# A nanobody interface on type II citrate synthase

The surface this nanobody covered on a type II citrate synthase from Gammaproteobacteria was a patch of loops and strands. One loop presented a tryptophan, an arginine and a serine in a row, and another contributed methionines. All structures and binding outcomes described here came from computation, and none was measured.

Target sequence: MAEIKREVRPVEVNYVCDACEKGMMTKSGEMDMQTGEIEHSCLICDHRQSFRWRSYPRIDYVGLDERI

Starting nanobody: QVQLVESGGGSVQAGGSLRLSCAASGSTSSVYAWGWFRQAPGKEREGVAALAEGGRSSYYANSVKGRFTVSLDNAKNTVYLQMNSLKPEDTALYYCAAIVEVPGSPGGPEDTFYWGQGTQVTVSA

Residues are numbered sequentially along each chain, not by an antibody scheme, and belong to the binder unless labelled as the target's. CDR1, CDR2 and CDR3 are the nanobody's binding loops. Each variant was made from the best design so far, called the current lead, and compared with it.

## The loops around target Trp53 and Arg54

The CDR3 substitutions p.Asp111Glu + p.Phe113Tyr were predicted to improve binding, and this variant became the current lead. Asp111 had only grazed target Arg54, whereas the longer glutamate formed salt bridges with target Arg52 and Arg54. Tyr113 kept its ring against target Trp53 and added a hydrogen bond to it. Either change could have supplied the gain.

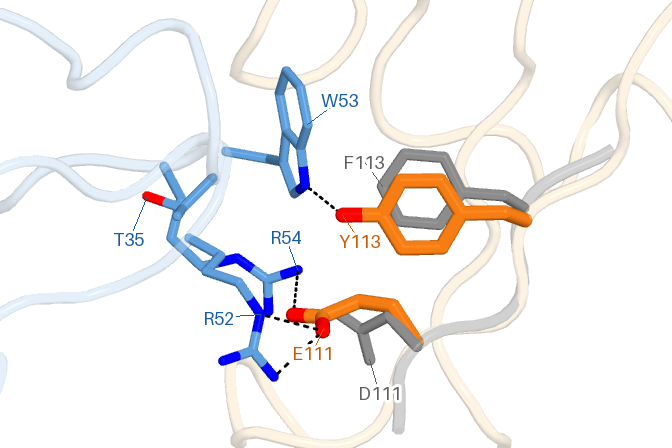
The p.Asp111Glu + p.Phe113Tyr substitutions beside target Arg52, Trp53 and Arg54, with old side chains gray, new ones orange and target residues blue. These views use one predicted model apiece and draw its polar contacts as dashes; a bond that most other predictions lack is treated as absent in the text.

According to the prediction, the p.Tyr59Arg + p.Pro109Thr variant bound far worse than the current lead. In CDR2, Tyr59 had hydrogen-bonded to target Lys27 and rested on target Met31, Met33 and Ile38. Arginine reached target Glu30 for a salt bridge, but gave up much of that packing and put positive charge near target Lys27. Those costs may have outweighed the new contact between Thr109, in CDR3, and target Tyr15.

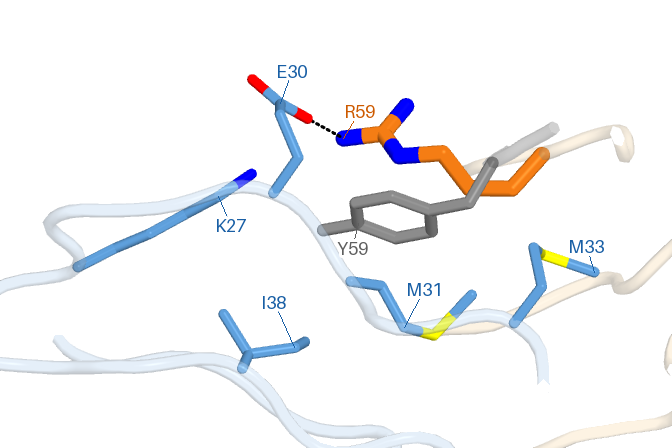
The p.Tyr59Arg substitution among target Lys27, Glu30, Met31, Met33 and Ile38.

In the model, p.Tyr32Ile + p.Glu111Asp looked like neither a better nor a worse binder, and the lead stood. Ile32 in CDR1 only brushed target Trp53 and Arg54, where tyrosine had packed. Asp111 paired with target Arg54 but lost target Arg52, suggesting that the longer reach was dispensable in this combination.

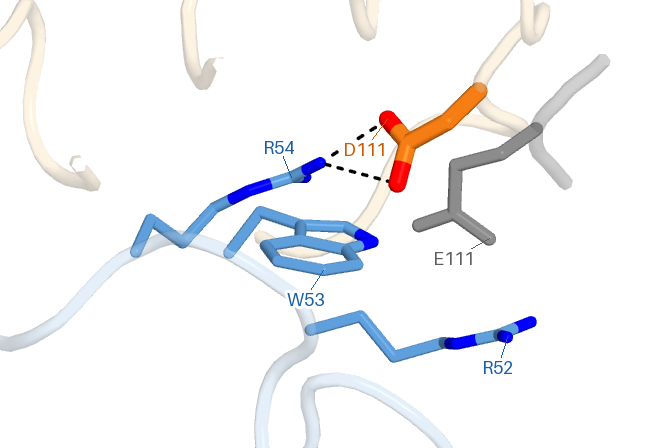
The p.Glu111Asp substitution beside target Arg52, Trp53 and Arg54.

The pair p.Tyr32Trp + p.Glu53Ser had no appreciable effect on predicted binding and was not kept. Trp32 added contact with target Arg58 and a hydrogen bond to the backbone of target Trp53. In CDR2, the short Ser53 retained hydrogen bonds to the target backbone but lost glutamate's packing against target Arg54 and Ser55. Gains and losses may have cancelled.

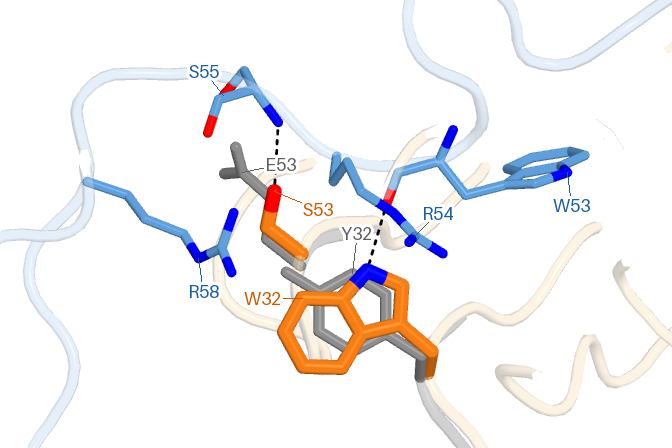
The p.Tyr32Trp + p.Glu53Ser substitutions with target Trp53, Arg54, Ser55 and Arg58.

## CDR2 and the target's methionine loop

By the prediction, the p.Ala52Tyr variant bound worse than the current lead. Alanine had touched target Trp53, and tyrosine extended to target Met31 and Ile38 as well. However, framework Phe37 shifted from target Trp53 to Met33, and Ala50 from target Met31 to Met33. The bulky ring probably made room for itself at its neighbours' expense.

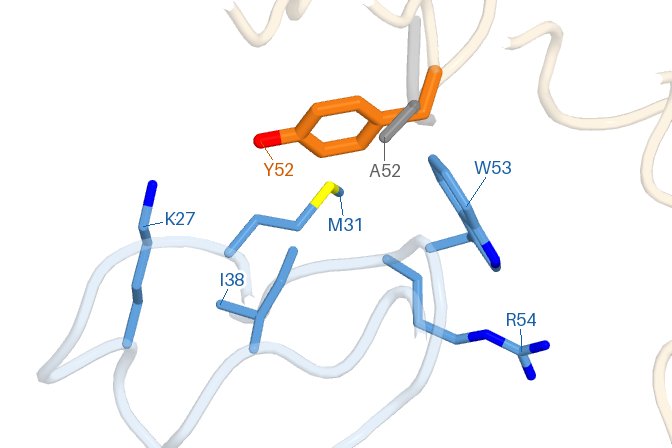
The p.Ala52Tyr substitution near target Met31, Ile38 and Trp53.

The p.Tyr32Ile + p.Ala50Ile variant looked like a better binder in the model and became the current lead. Ile32 lay against target Trp53 and Arg54, as tyrosine had, while Ile50 added target Met33 to alanine's contacts with target Met31 and Trp53. Elsewhere, Arg56 gained contact with target Tyr61, although Glu53 loosened its hold on target Ser55. Better hydrophobic fit was a plausible cause, but neither substitution was tested alone.

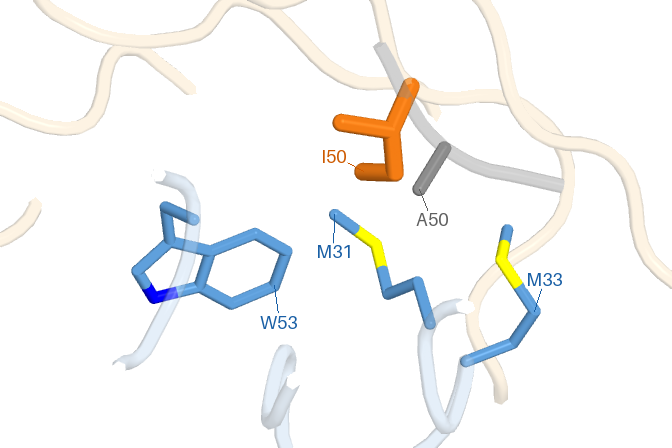
The p.Ala50Ile substitution with target Met31, Met33 and Trp53.

Introducing p.Ile50Ala + p.Gly108His left predicted binding about the same, so the lead stayed. Alanine gave up target Met31 and Met33. In CDR3, where glycine had lacked a steady partner, His108 packed against target Tyr15 and hydrogen-bonded to it, perhaps compensating.

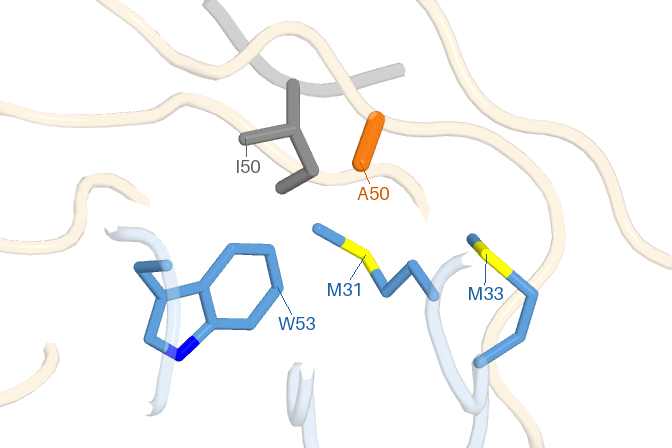
The p.Ile50Ala substitution beside target Met31, Met33 and Trp53.

According to the prediction, the p.Ala52Leu variant bound better than the current lead, which it replaced. Ala52 had by then been only glancing off target Trp53, and leucine settled against both that ring and target Met31. As the only substitution, it earned the credit. A medium-sized aliphatic side chain apparently filled this space without the rearrangement seen with tyrosine.

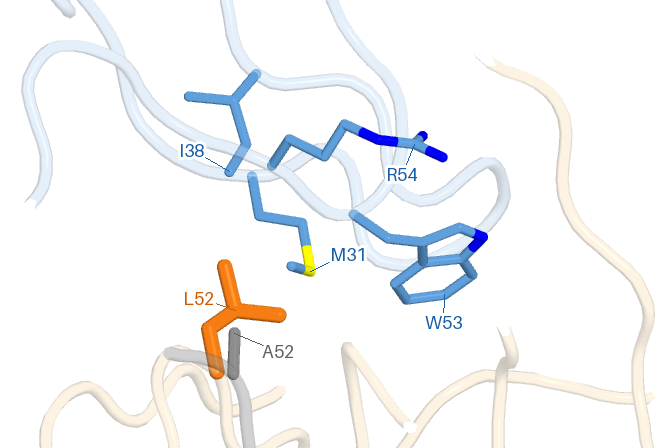
The p.Ala52Leu substitution among target Met31, Ile38, Trp53 and Arg54.

## The CDR2 flank and the neighbouring loops

The combination p.Tyr59Leu + p.Pro109Asn was predicted to weaken binding. Leu59 kept target Met31 but lost target Met33 and Lys27, having no hydroxyl to offer the lysine. Asn109 exchanged proline's contact with target Arg54 for packing on target Phe51 and hydrogen bonds to the backbone of target Ser50 and Arg52. These additions seemingly did not repay the losses.

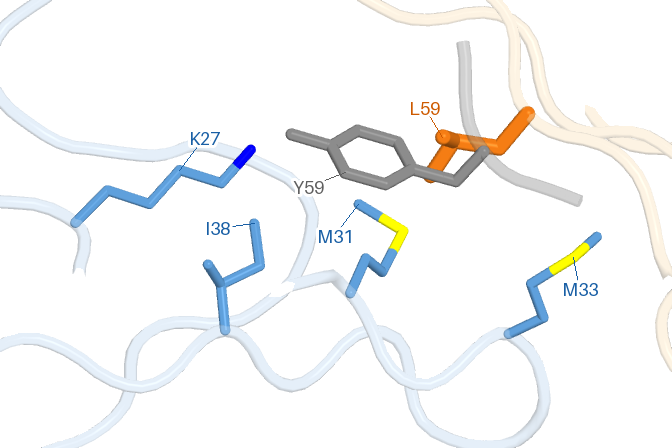
The p.Tyr59Leu substitution with target Lys27, Met31, Met33 and Ile38.

The modelled p.Ala33Phe + p.Tyr59Phe variant looked like a far worse binder than the current lead. It could not be placed reliably on the target, so there were no new contacts to interpret. Ala33 in CDR1 had sat directly against target Trp53, where a phenyl ring may not have fitted, and Phe59 lacked the hydroxyl for bonding to target Lys27. Either could have contributed.

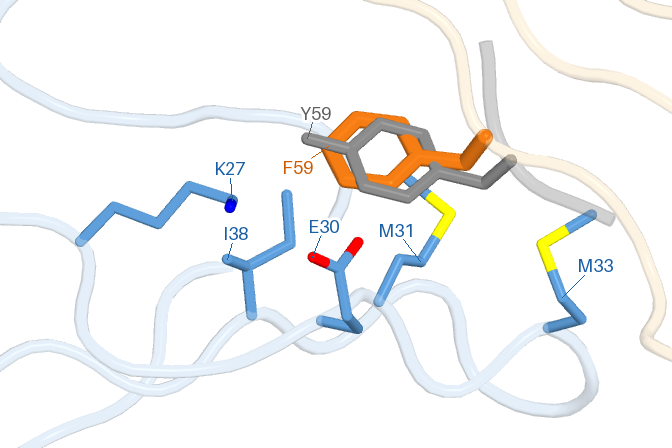
The p.Tyr59Phe substitution with target Lys27, Glu30, Met31, Met33 and Ile38.

Together, p.Ile50Ala + p.Arg56Gly made no real difference to predicted binding and were not carried forward. Ala50 still touched target Met31 and Trp53. Glycine lost arginine's hydrogen bond to the backbone of target Ile59 and its packing against target Tyr61, which suggested that these contacts were expendable here.

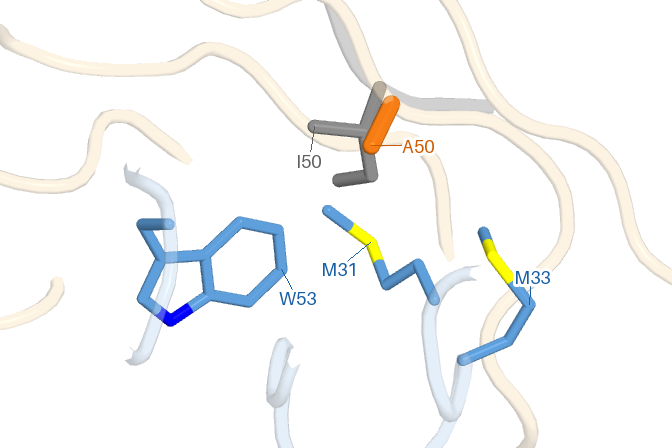
The p.Ile50Ala substitution near target Met31, Met33 and Trp53.

The prediction had p.Tyr59Asp + p.Glu110Ile binding worse than the current lead. Asp59 lost target Lys27 and Met33 and brought negative charge close to target Glu30. In CDR3, Ile110 no longer made the backbone hydrogen bond to target Arg54. Although the causes could not be separated, both arginine and aspartate at binder position 59 had now met a like charge on the target.

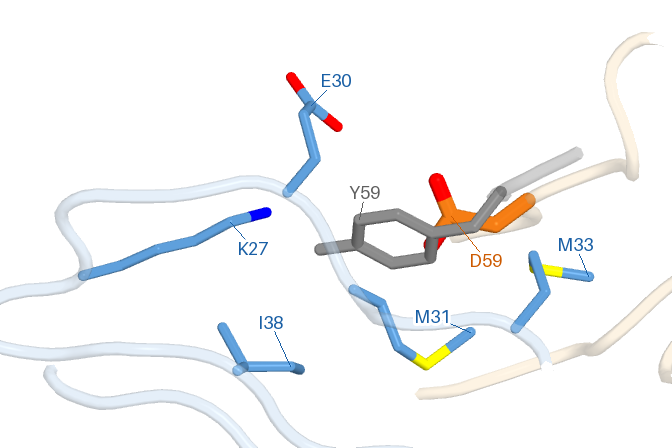
The p.Tyr59Asp substitution among target Lys27, Glu30, Met31, Met33 and Ile38.

## CDR3 and CDR2 along target Arg52 to Tyr61

In the model, the p.Ile99Leu variant looked like a worse binder than the current lead. Both isomers touched target Trp53 from CDR3, but with leucine, Glu110 lost its backbone hydrogen bond to target Arg54 and Glu111 stopped packing against target Arg52 and Trp53. Isoleucine, which branches closer to the backbone, may have helped hold the rest of the loop in place.

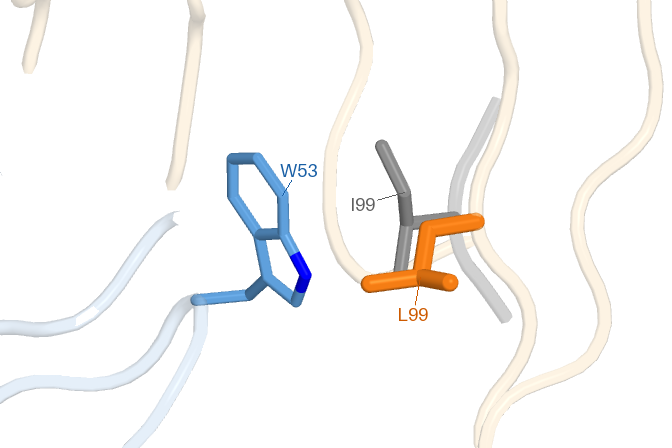
The p.Ile99Leu substitution beside target Trp53.

The pair p.Ile50Ala + p.Glu101Asp improved predicted binding and gave the next lead. In CDR3, Asp101 kept the salt bridge to target Arg54 without glutamate's packing against it. Ala50 released target Met33, while Leu52 gained target Arg54 and Tyr59 moved from target Met33 to Ile38. A shorter acid has less flexibility to lose on forming a salt bridge, which may have helped. The earlier neutral variants containing p.Ile50Ala hinted at a role for Asp101 but did not isolate it.

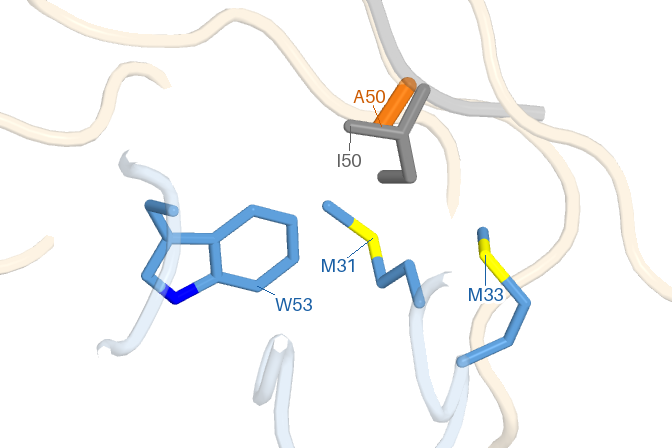
The p.Ile50Ala substitution with target Met31, Met33 and Trp53.

According to the prediction, the p.Ile99Tyr + p.Pro109Val variant bound worse than the current lead. Tyr99 stayed on target Trp53 and added a hydrogen bond to target Arg54. Pro109, however, had been lying against target Tyr15, Phe51 and Arg54, and valine found no lasting contact. Glu110 also lost its bond to target Arg54, and Glu111 its salt bridge to target Arg52, consistent with a displaced CDR3.

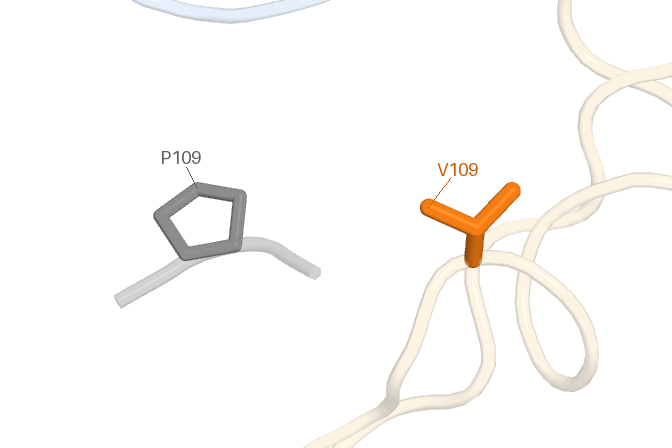
The p.Pro109Val substitution, with the old binder laid onto the new pose and no target residue close enough to draw.

The p.Leu52Trp + p.Glu110Thr variant looked like a much worse binder in the computation. Thr110 preserved the backbone hydrogen bond to target Arg54. Trp52 kept target Met31 and Trp53 but traded target Arg54 for Ile38, and Phe37 again slid from target Trp53 to Met33. The resemblance to p.Ala52Tyr made crowding at position 52 the likelier explanation.

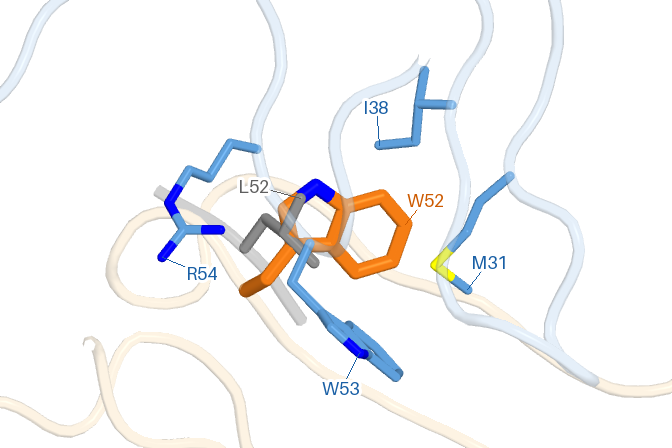
The p.Leu52Trp substitution among target Met31, Ile38, Trp53 and Arg54.

On its own, p.Arg56Trp weakened predicted binding. Arginine's contacts with target Ile59 and Tyr61 disappeared, and tryptophan established no stable replacement. Glycine had lost the same contacts without penalty alongside p.Ile50Ala, so the contacts alone did not explain this result.

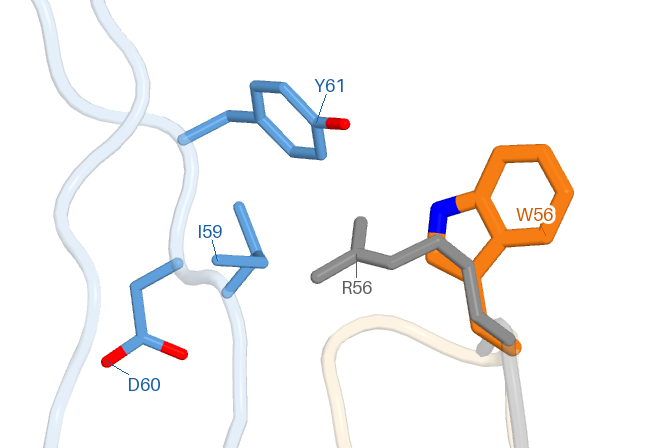
The p.Arg56Trp substitution with target Ile59, Asp60 and Tyr61.

By the prediction, the p.Ile99Asp variant bound far worse than the current lead. Aspartate still touched target Trp53 and formed a salt bridge with target Arg54, but Asp101 and Glu110 lost their bonds to that arginine, and Pro109 left target Tyr15. The new bridge thus replaced an existing one, probably at the added cost of stripping water from a charge beside the tryptophan.

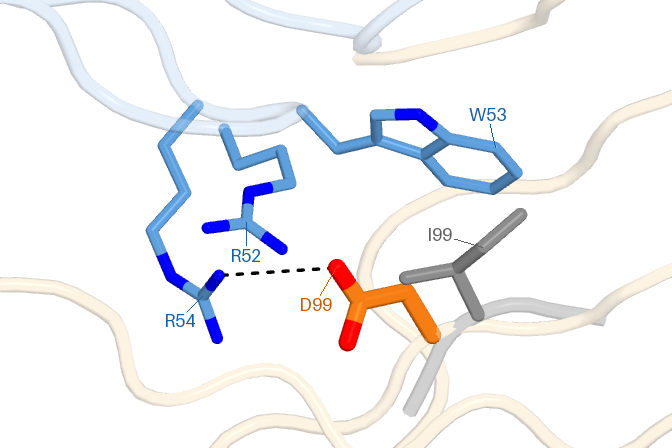
The p.Ile99Asp substitution beside target Arg52, Trp53 and Arg54.

The modelled p.Arg56Lys + p.Ile99Arg variant looked like a far worse binder than the current lead. Lys56 kept target Tyr61 but lost the hydrogen bond to the backbone of target Ile59. Arg99 remained on target Trp53 while placing positive charge near target Arg54, and Pro109 and Glu110 again lost contacts. Repulsion and a disturbed CDR3 were plausible causes, though the lysine's share was unknown.

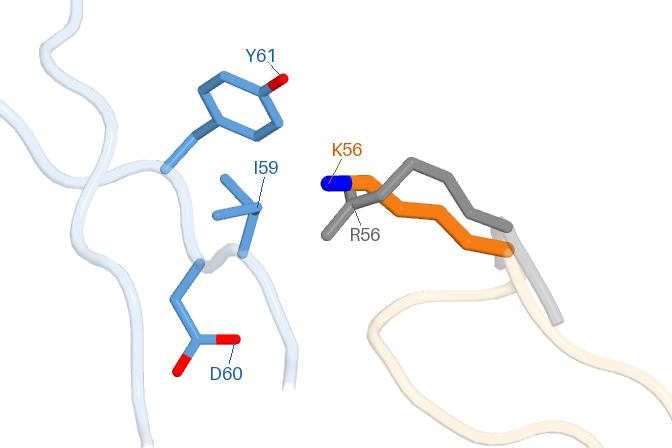
The p.Arg56Lys substitution near target Ile59, Asp60 and Tyr61.

## The whole interface

The best design overall was the lead produced by p.Ile50Ala + p.Glu101Asp. Relative to the start, it carried p.Tyr32Ile + p.Ala52Leu + p.Glu101Asp + p.Asp111Glu + p.Phe113Tyr, with position 50 back at alanine. It was predicted to bind far better than the starting nanobody, and its interface was modelled with confidence.

Final nanobody: QVQLVESGGGSVQAGGSLRLSCAASGSTSSVIAWGWFRQAPGKEREGVAALLEGGRSSYYANSVKGRFTVSLDNAKNTVYLQMNSLKPEDTALYYCAAIVDVPGSPGGPEETYYWGQGTQVTVSA

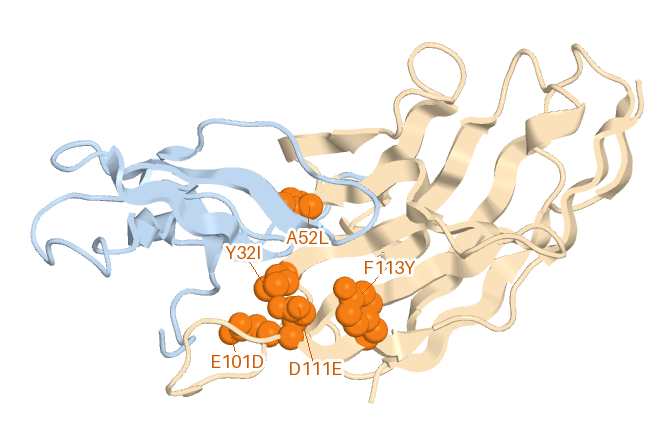
The final complex, with the target pale blue, the binder pale orange and side chains that differ from the start as orange spheres.

The predictions favored a close, largely hydrophobic fit around target Trp53 and Met31, built from Ala33, Phe37, Ala50, Leu52, Ile99 and Tyr113. Single substitutions gave the clearest support for leucine at 52 and isoleucine at 99. Position 50 accepted alanine or isoleucine, and position 32 accepted isoleucine or an aromatic ring.

Around that core, they favored acids at 101 and 111 facing the target's Arg54 and Arg52, with Pro109 and the backbone of Glu110 kept against the target. Tyrosine at 59 appeared to suit a mixed surface, offering a ring to target Met31 and a hydroxyl to target Lys27. Every variant replacing it fared worse, although each carried a second substitution.

The changes to avoid, on these predictions, were large aromatics at 52 and possibly 33, tryptophan at 56, and either charge at 99 and probably 59. A new contact was seldom worth having when it pulled Phe37 off target Trp53 or loosened CDR3 from the target's arginines.